# An antibody Fv against a polymerase beta nucleotidyltransferase domain

The target was the polymerase beta nucleotidyltransferase domain-containing protein from Lentisphaerae bacterium RIFOXYB12_FULL_65_16.

Target sequence: MAVSETAIAKSVEILRRCGATRVVLFGSARTDPRQARDLDLACAGLSPRAFLQTVGQLLDEVEVKVDLIDLSAPTPFSRFIEETGTVIYEQRNAPPRN

Starting Fv, heavy (HC) and light (LC) chains, each numbered sequentially: VH: EVQLQQSGPELVKPGASVKVSCKASGYTFTDYIMYWVKQNHGESLEWIAYILPLKGSKFYNQKFQGKATVTLDKSSSTAFMHLNSLTSEDSAVYYCARWGKYFDFWGQGTLVTVSA VL: QAVVTQESALTTSPGETVTLTCRSSTGAVLGLELANWVQEKPDHLFSGLIGVNGKQAPGVPARFSGSLTGDKAVLTITGAQTEDEAIYFCALQETEHQVFGGGTKLTVL

The predicted pose of the binder on its target:
């Protein structure tokens, strides 16, 4: 099943509601949305507990599989996402990126 | 078909330098991280460096700072690793490996032997 | 730098379920997105098995799965086969870098 714009919008709303300060779209949904099977998203601004709760809400409420990545730590994967991804939500006055 | 083709084995004397190449084909070179990894004769793996080909950002294991220098050529989809001031401790098999979500494709390895 | 620890060797039999573990000296493994599993077969033949979020790399048999148990990343081989005799490395993303474990030599008798 392809990732719809509705699934993306719902995922962003859940993330914003849970306190995320930035959401980045990456992976196949960014580069080839007609063929994407999973929704690859990354976010900043969530505590570890809030992150896990958000993963649970995404699983419950979004019809496609959301692979959520935490951007809080500067890892090789988070650097890759920051370089290649598209910011689709950012809170005004958000903390500076890493 | 994805392929990482490395340059051939090197037999060199202490103090010499080598440059290992890794030519990528079958995918968009700039969509993946390229890692360089050392395999010691005791079978352990050690990351050396990785490079993000889109912007050329490079990151080094502190242990290899000053020993290794990684570069790339986007037009030929080729990554390079230069090792300087070689000693017997640098004798190993060196790999390039791409990473996007998996270490799914590895080069065949380049044996570097440092012998007096 | 962080040290990533794996069992040095394990022995199993065909048809058995075997688990390999991977832990970091700097803290618990908090999620599957941080662990990768790689197989080395004879003559330095490396291939990826499990990546971010426990996903199998393309072409990997279903018997290989990645998970978390307590504070460790776990590779499970459900119904081991003789061809699974190999060295298995985990790689964890620690802060600024990727750290490999020492590898587990799996023998299938």
């Amino acid at each position: 099943m392809a990732v719809s714009e509705t699934a993306i919008a719902k995922s962003v709303e859940i993330l914003r509601r849970c306190g995320a300060t930035r959401v980045v779209l990456f992976g196949s949904a960014r580069t080839d949305p007609r063929q994407a099977r999973d929704l690859d998203l990354a976010c900043a601004g969530l505590s570890p507990r809030a992150f896990l709760q958000t993963v649970g809400q995404l699983l419950d409420e979004v019809e496609v599989k959301v692979d959520l990545i935490d951007l809080s730590a500067p890892t090789p994967f988070s650097r890759f996402i920051e370089e290649t991804g598209t910011v689709i939500y950012e809170q005004r006055n958000a903390p500076p990126r890493n | 078909e994805v392929q990482l083709q490395q340059s051939g084995p090197e037999l060199v004397k202490p103090g010499a330098s080598v440059k290992v190449s890794c030519k990528a084909s079958g995918y968009t070179f700039t969509d993946y991280i390229m890692y360089w990894v050392k395999q010691n004769h005791g079978e352990s793996l050690e990351w050396i460096a990785y490079i993000l080909p889109l912007k050329g950002s490079k990151f080094y294991n502190q242990k290899f700072q000053g020993k290794a220098t990684v570069t790339l050529d986007k037009s030929s989809s080729t990554a390079f690793m230069h090792l300087n001031s070689l000693t017997s401790e640098d004798s190993a098999v060196y790999y390039c490996a791409r990473w996007g979500k998996y270490f799914d494709f590895w080069g065949q390895g380049t044996l570097v032997t440092v012998s007096a | 730098q962080a040290v990533v620890t794996q069992e040095s060797a394990l022995t199993t039999s065909p048809g058995e379920t075997v688990t390999l573990t991977c832990r970091s000296s700097t803290g618990a493994v908090l999620g599957l997105e941080l662990a990768n599993w790689v197989q080395e077969k004879p003559d330095h033949l490396f291939s990826g098995l499990i990546g971010v979020n426990g996903k199998q790399a393309p072409g990997v048999p279903a018997r290989f799965s990645g998970s978390l148990t307590g504070d460790k990343a776990v590779l499970t081989i459900t119904g081991a086969q003789t061809e699974d005799e190999a060295i298995y490395f985990c790689a964890l993303q620690e802060t600024e870098h990727q750290v490999f474990g020492g590898g587990t030599k799996l023998t299938v008798l």

All structures and binding effects here were predicted computationally, and none should be taken as an experimental result.

## CDR-L3 and CDR-H2 around target Arg79

Binding was evaluated for LC p.Glu96Val, which was predicted to hurt it. The glutamate had formed a salt bridge with target Arg79 and lain against target Pro74, sharing a backbone hydrogen bond. The variant could not be placed reliably, but losing the negative charge was a plausible cause. The starting design remained the incumbent.

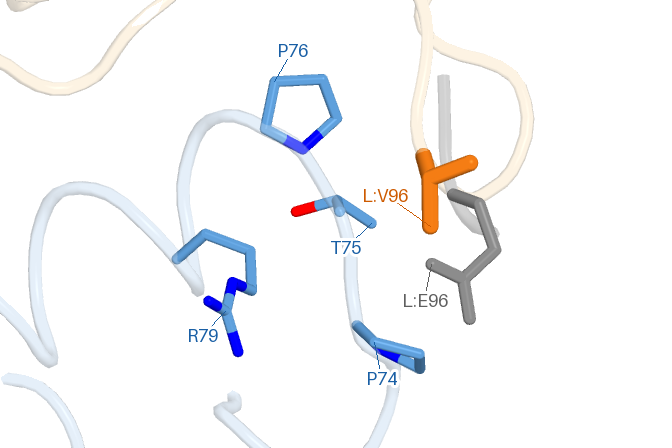
LC p.Glu96Val, with the old side chain in gray, the new one in orange, and target Pro74, Thr75, Pro76 and Arg79 in blue. Here and below, any dashes link polar atoms that lie close in one sampled model; a bond that most other predictions lack is treated as absent in the text.

With HC p.Tyr50Arg + HC p.Leu52Asn + HC p.Leu54Met, predicted binding went down sharply. The original residues had together covered target Pro76, Arg79 and Glu83. No trustworthy complex emerged, so I could only suspect that trading a ring against proline for a positive charge near arginine contributed.

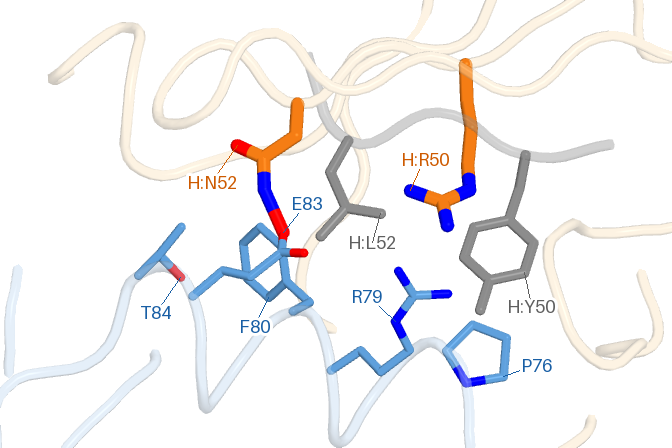
HC p.Leu52Asn + HC p.Tyr50Arg beside target Pro76, Arg79, Phe80 and Glu83.

Had HC p.Leu52Tyr gone ahead, the incumbent would have been the better predicted binder. The leucine had rested against Arg79 and Glu83 on the target helix. Tyrosine may have been too bulky there, though its position was uncertain.

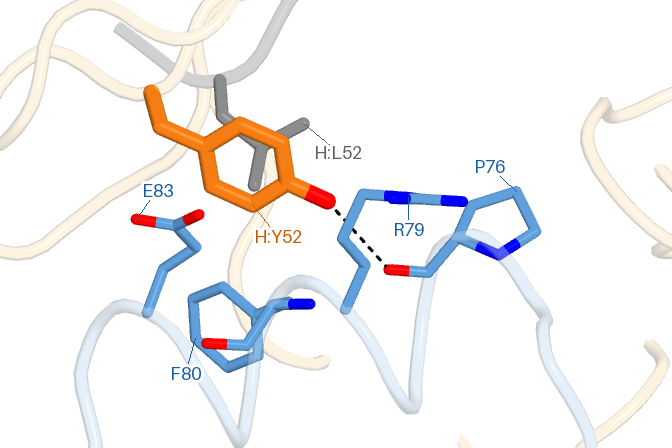
HC p.Leu52Tyr with target Pro76, Arg79, Phe80 and Glu83.

## CDR-H1 and the surface around target Pro76

The HC p.Asp31Asn design, modelled with the target, seemed no different as a binder. Aspartate had only grazed target Phe80, and asparagine brushed both it and target Thr31, as suits a rim position. A new hydrogen bond from HC Ser57 to target Glu83 brought no evident benefit, and the swap was dropped.

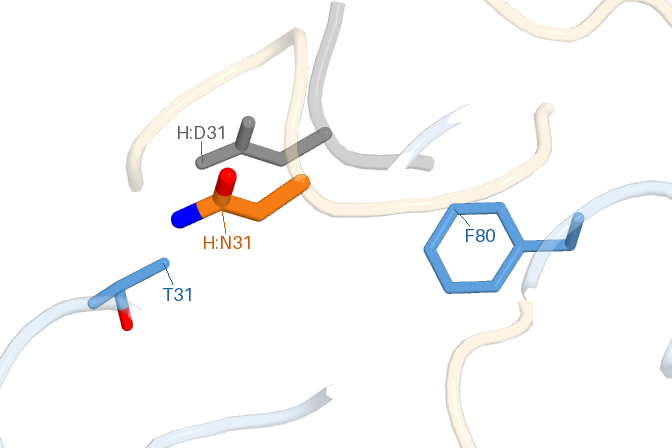
HC p.Asp31Asn near target Thr31 and Phe80.

Evaluation of HC p.Tyr50Arg + HC p.Leu54His + LC p.Gln93Asn predicted that they hurt binding badly. HC Tyr50 had touched target Pro76, and HC Leu54 target Glu83. LC Gln93 had lain against target Pro76 and Phe77, hydrogen-bonding to the latter's backbone. The new arrangement was unresolved. Both designs with HC Arg50 had now fared poorly, but neither isolated it.

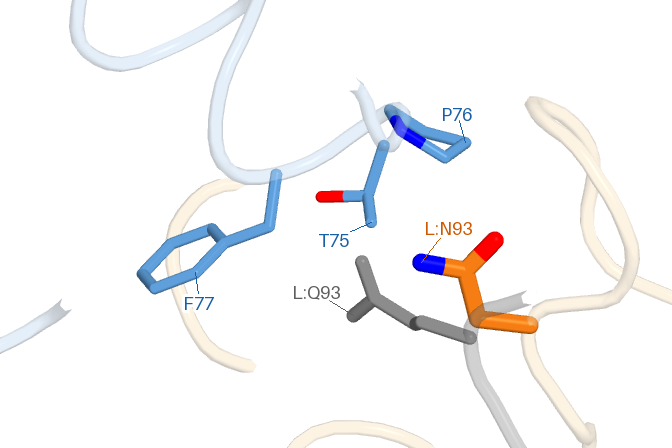
LC p.Gln93Asn beside target Thr75, Pro76 and Phe77.

## Target Phe77 and the strand at Asp67

For HC p.Trp99Phe + LC p.Lys55Arg + LC p.Thr95Gly, predicted binding went up, and this design became the incumbent. The smaller ring at HC 99 still met target Phe77. LC Arg55 kept the salt bridges to target Asp38 and Asp67 and added packing against target Asp67 and Lys65, despite the latter's like charge. LC Gly95 made only glancing contact.

Meanwhile, LC Gln93 left target Phe77 for Thr75, and LC Glu96 lost its backbone bond to target Pro74. Arginine's broad guanidinium group may have helped offset those losses, but the swaps could not be credited separately.

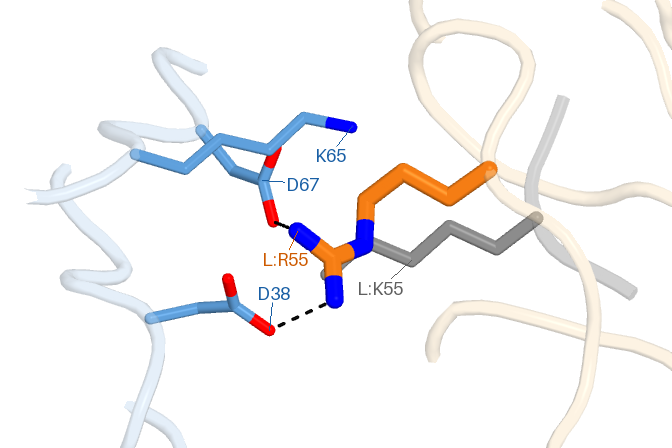
LC p.Lys55Arg with target Asp38, Lys65 and Asp67.

Had HC p.Leu54Pro + HC p.Phe59Leu + LC p.Arg55Leu + LC p.Gly95Met been adopted, the incumbent would merely have been matched in predicted binding. LC Leu55 still touched target Asp67 but could form no salt bridges, HC Leu59 let go of target Arg79, and LC Met95 stayed peripheral. In return, HC Pro54 moved from target Glu83 to Phe80 and Thr84, and LC Asn53 bonded to the backbone of target Leu68. Gains and losses apparently cancelled.

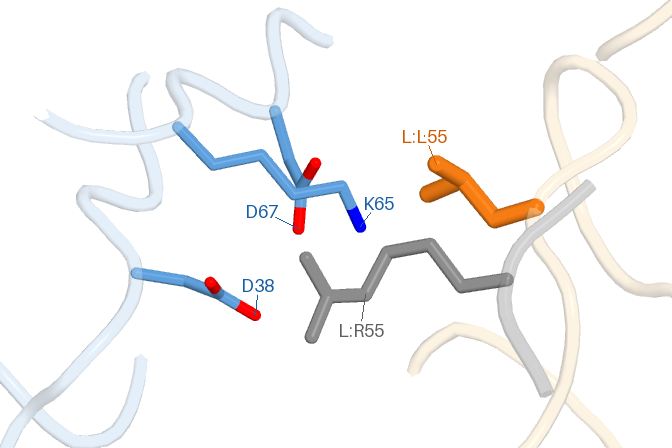
LC p.Arg55Leu against target Asp38, Lys65 and Asp67.

## CDR-H1, CDR-H2 and CDR-L2

Modelled in the complex, HC p.Ile33Tyr + HC p.Leu52Phe + LC p.Asn53Val looked a much weaker binder. HC Ile33 had sat on target Pro76 and Phe80, and HC Leu52 on target Arg79, Phe80 and Glu83, while LC Asn53 skimmed the strand. The rings may have crowded the helix, although no dependable structure confirmed it.

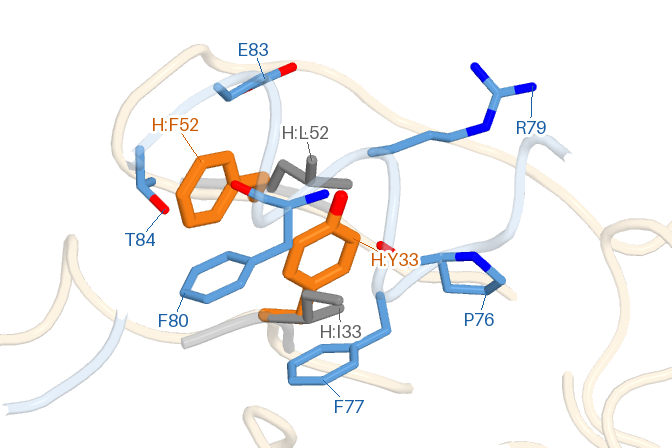
HC p.Ile33Tyr + HC p.Leu52Phe, laid onto the earlier design's pose, with target Pro76, Arg79, Phe80 and Glu83.

Binding was next computed for HC p.Asp31Glu + HC p.Leu52Thr + LC p.Val52Tyr, which neither helped nor hurt. HC Glu31 gained a salt bridge to target Arg30. LC Tyr52 extended beyond target Phe77 to Phe26, Asp67 and Ile69, and hydrogen-bonded to target Asp40. HC Thr52 bonded to target Glu83 but gave up leucine's packing on target Arg79 and Phe80, while HC Ile33 lost target Pro76. Poorer cover of the helix perhaps consumed the gains, and the incumbent stayed.

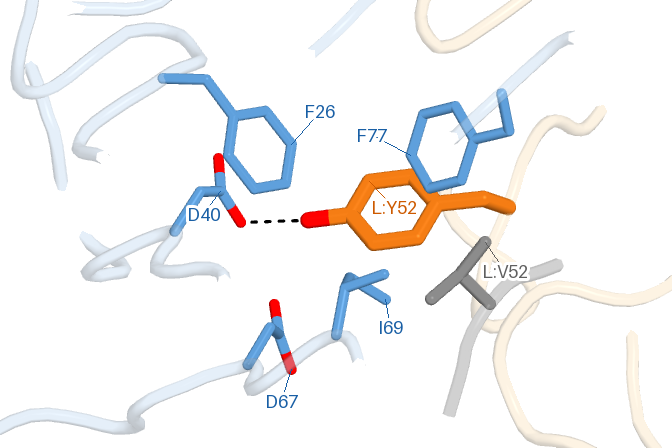
LC p.Val52Tyr among target Phe26, Asp40, Asp67, Ile69 and Phe77.

With HC p.Asp31Trp + HC p.Leu52His + HC p.Phe59Tyr + LC p.Val52Ala, expected binding fell steeply. This design again put a ring at HC 52, and it shortened the LC valine that had touched target Phe77. Either could have mattered, but the model gave no reliable geometry to judge by.

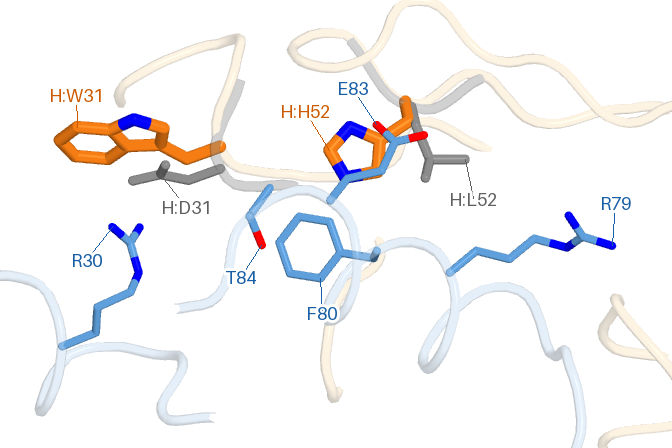
HC p.Asp31Trp + HC p.Leu52His, superposed on the earlier design's pose, near target Arg30, Arg79, Phe80 and Glu83.

## CDR-H3 and CDR-L3

Once HC p.Gly100Phe went in, the incumbent was far outperformed in predicted binding, and the swap was carried forward. Glycine had scarcely reached target Phe77, whereas the new ring nestled against target Phe26, Phe77 and Phe80. This lone swap probably worked by burying an aromatic patch that glycine had left uncovered.

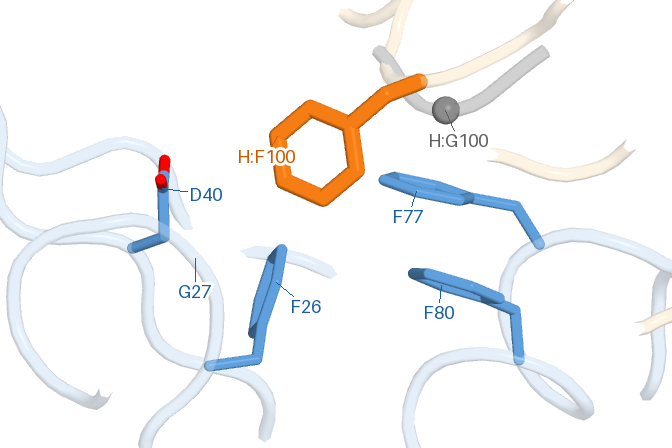
HC p.Gly100Phe with target Phe26, Gly27, Asp40, Phe77 and Phe80.

The modelled LC p.Glu96Asp design seemed to bind about as well as the new incumbent and was not kept. The shorter acid preserved the salt bridge to target Arg79. Alongside the valine result, that suggested charge mattered more than reach.

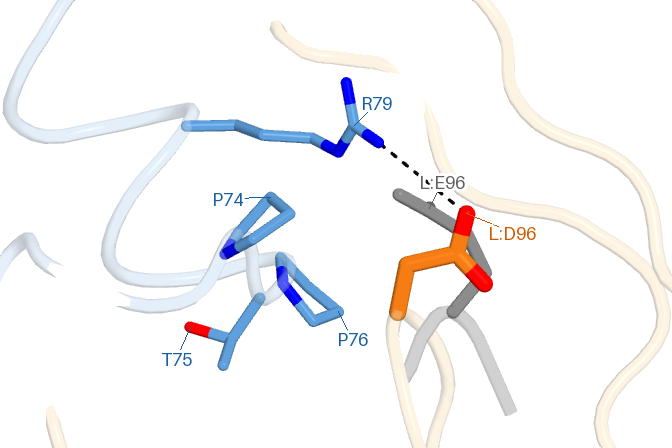
LC p.Glu96Asp beside target Pro74, Thr75, Pro76 and Arg79.

When evaluated, LC p.Gly31Ile + LC p.Glu96Asp + LC p.His97Gln neither raised nor lowered predicted binding, leaving the incumbent in place. LC positions 31 and 97 had no lasting target contact before or after, and LC Asp96 held target Arg79. LC Gln93 gained a hydrogen bond to target Thr75 as HC Tyr50 lost its bond to target Arg79, plausibly an even trade.

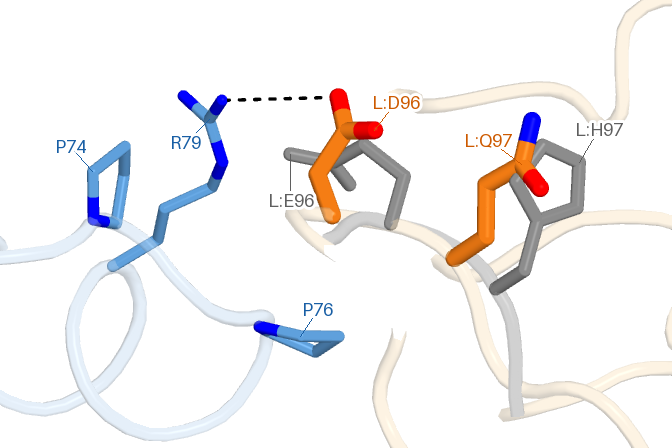
LC p.Glu96Asp + LC p.His97Gln near target Pro74, Pro76 and Arg79.

## Around target Pro76 and Phe80

For HC p.Ile33Trp + HC p.Ser57His + LC p.Gly95Met, predicted binding dropped a long way. HC Ser57 and LC Gly95 had been marginal contacts, whereas HC Ile33 had fitted against target Pro76 and Phe80. I suspected the bulky tryptophan, though it was not tested alone and the complex was poorly defined.

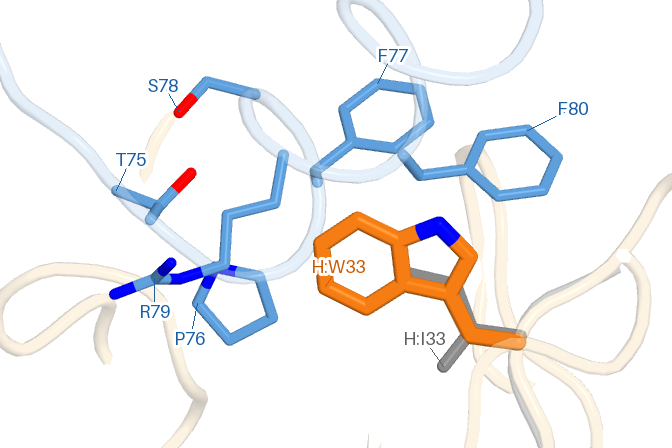
HC p.Ile33Trp, overlaid on the earlier design's pose, with target Thr75 through Phe80.

Had HC p.Phe100Met been accepted, it would have displaced a better predicted binder. Methionine reached the same target Phe26, Phe77 and Phe80, so the contacts alone did not explain the loss. A rigid, flat ring presumably suited that cluster better than a flexible chain.

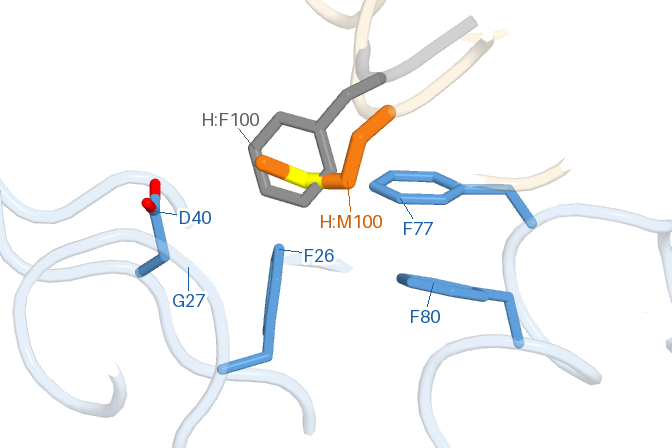
HC p.Phe100Met among target Phe26, Gly27, Asp40, Phe77 and Phe80.

In the modelled complex, LC p.Gly95Asp appeared to bind no differently and was set aside. Like glycine, aspartate only skirted target Pro74, Thr75 and Pro76. Contacts elsewhere shuffled around target Arg79 and Glu83 with no apparent net effect.

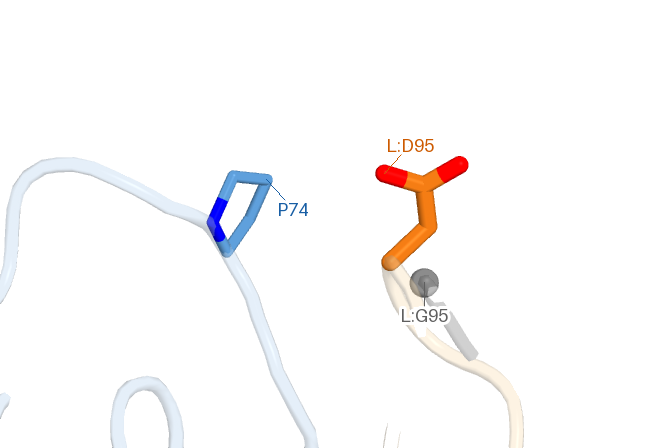
LC p.Gly95Asp next to target Pro74.

Binding was assessed for HC p.Tyr32Phe + HC p.Ile33Val + HC p.Tyr35Leu + HC p.Phe59Tyr, which were predicted to weaken it. HC positions 32, 33 and 59 kept their partners. However, HC Leu35 lost the tyrosine's contact with target Pro76, and LC Gln93 also came away from that proline. Uncovering its nonpolar ring was a reasonable, if unproven, explanation.

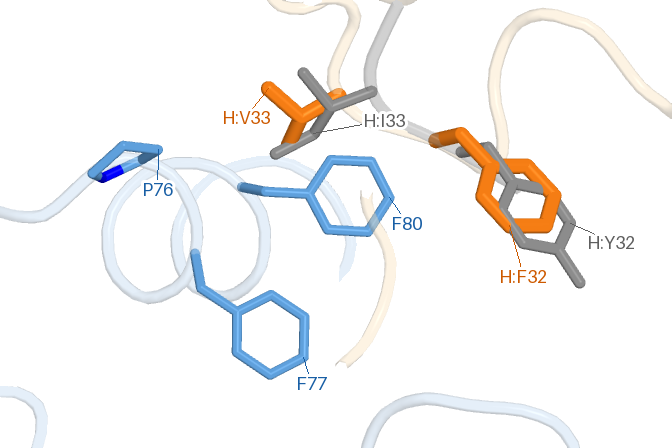
HC p.Ile33Val + HC p.Tyr32Phe with target Pro76, Phe77 and Phe80.

## Target Arg79 and Glu83

With HC p.Ser57Arg + HC p.Lys58Ile + LC p.Glu96Asp + LC p.His97Gln, predicted binding rose, and all four swaps were kept. Where serine had hardly reached target Glu83, HC Arg57 formed a salt bridge, despite lying near the like-charged target Arg79. LC Asp96 retained its bridge to that arginine, while HC Ile58 and LC Gln97 made no persistent contact. The LC swaps had looked neutral earlier, which pointed toward the HC pair without isolating Arg57.

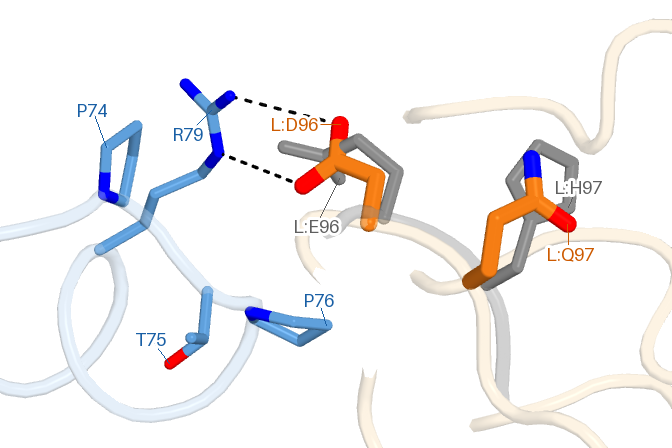
LC p.Glu96Asp + LC p.His97Gln with target Pro74, Thr75, Pro76 and Arg79.

## The whole interface

That last design was the best overall, predicted to bind far better than the start through a confidently modelled interface. It carried HC p.Ser57Arg + HC p.Lys58Ile + HC p.Trp99Phe + HC p.Gly100Phe + LC p.Lys55Arg + LC p.Thr95Gly + LC p.Glu96Asp + LC p.His97Gln.

Final sequence: VH: EVQLQQSGPELVKPGASVKVSCKASGYTFTDYIMYWVKQNHGESLEWIAYILPLKGRIFYNQKFQGKATVTLDKSSSTAFMHLNSLTSEDSAVYYCARFFKYFDFWGQGTLVTVSA VL: QAVVTQESALTTSPGETVTLTCRSSTGAVLGLELANWVQEKPDHLFSGLIGVNGRQAPGVPARFSGSLTGDKAVLTITGAQTEDEAIYFCALQEGDQQVFGGGTKLTVL

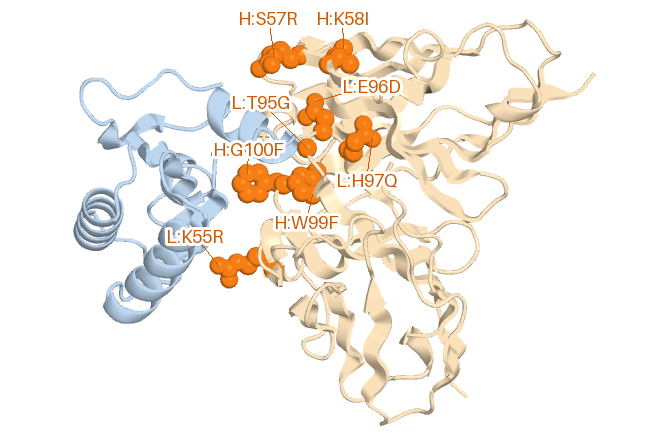
The final complex, with the target in pale blue, the binder in pale orange and side chains that differ from the start as orange spheres.

Above all, the predictions favored covering target Phe26, Phe77 and Phe80 from HC 100, where phenylalanine beat both methionine and glycine. HC Phe99 and LC Val52 added nonpolar contact with target Phe77. Along the helix, the favored designs kept medium-sized aliphatic residues at HC 33 and 52, and tyrosines at HC 35 and 50 against target Pro76.

Around that core, they favored complementary charges: either acid at LC 96 for target Arg79, HC Arg57 for target Glu83, and the never-varied HC Lys101 for target Asp40 and Asp67. LC Arg55 also paired with target Asp67, although leucine was tolerated there alongside other swaps. LC 95 accepted varied side chains.

The predictions argued against removing the acid at LC 96 or placing a ring at HC 52. On the weaker evidence of combined swaps, they also disfavored large aromatics at HC 33, arginine at HC 50 and leucine at HC 35.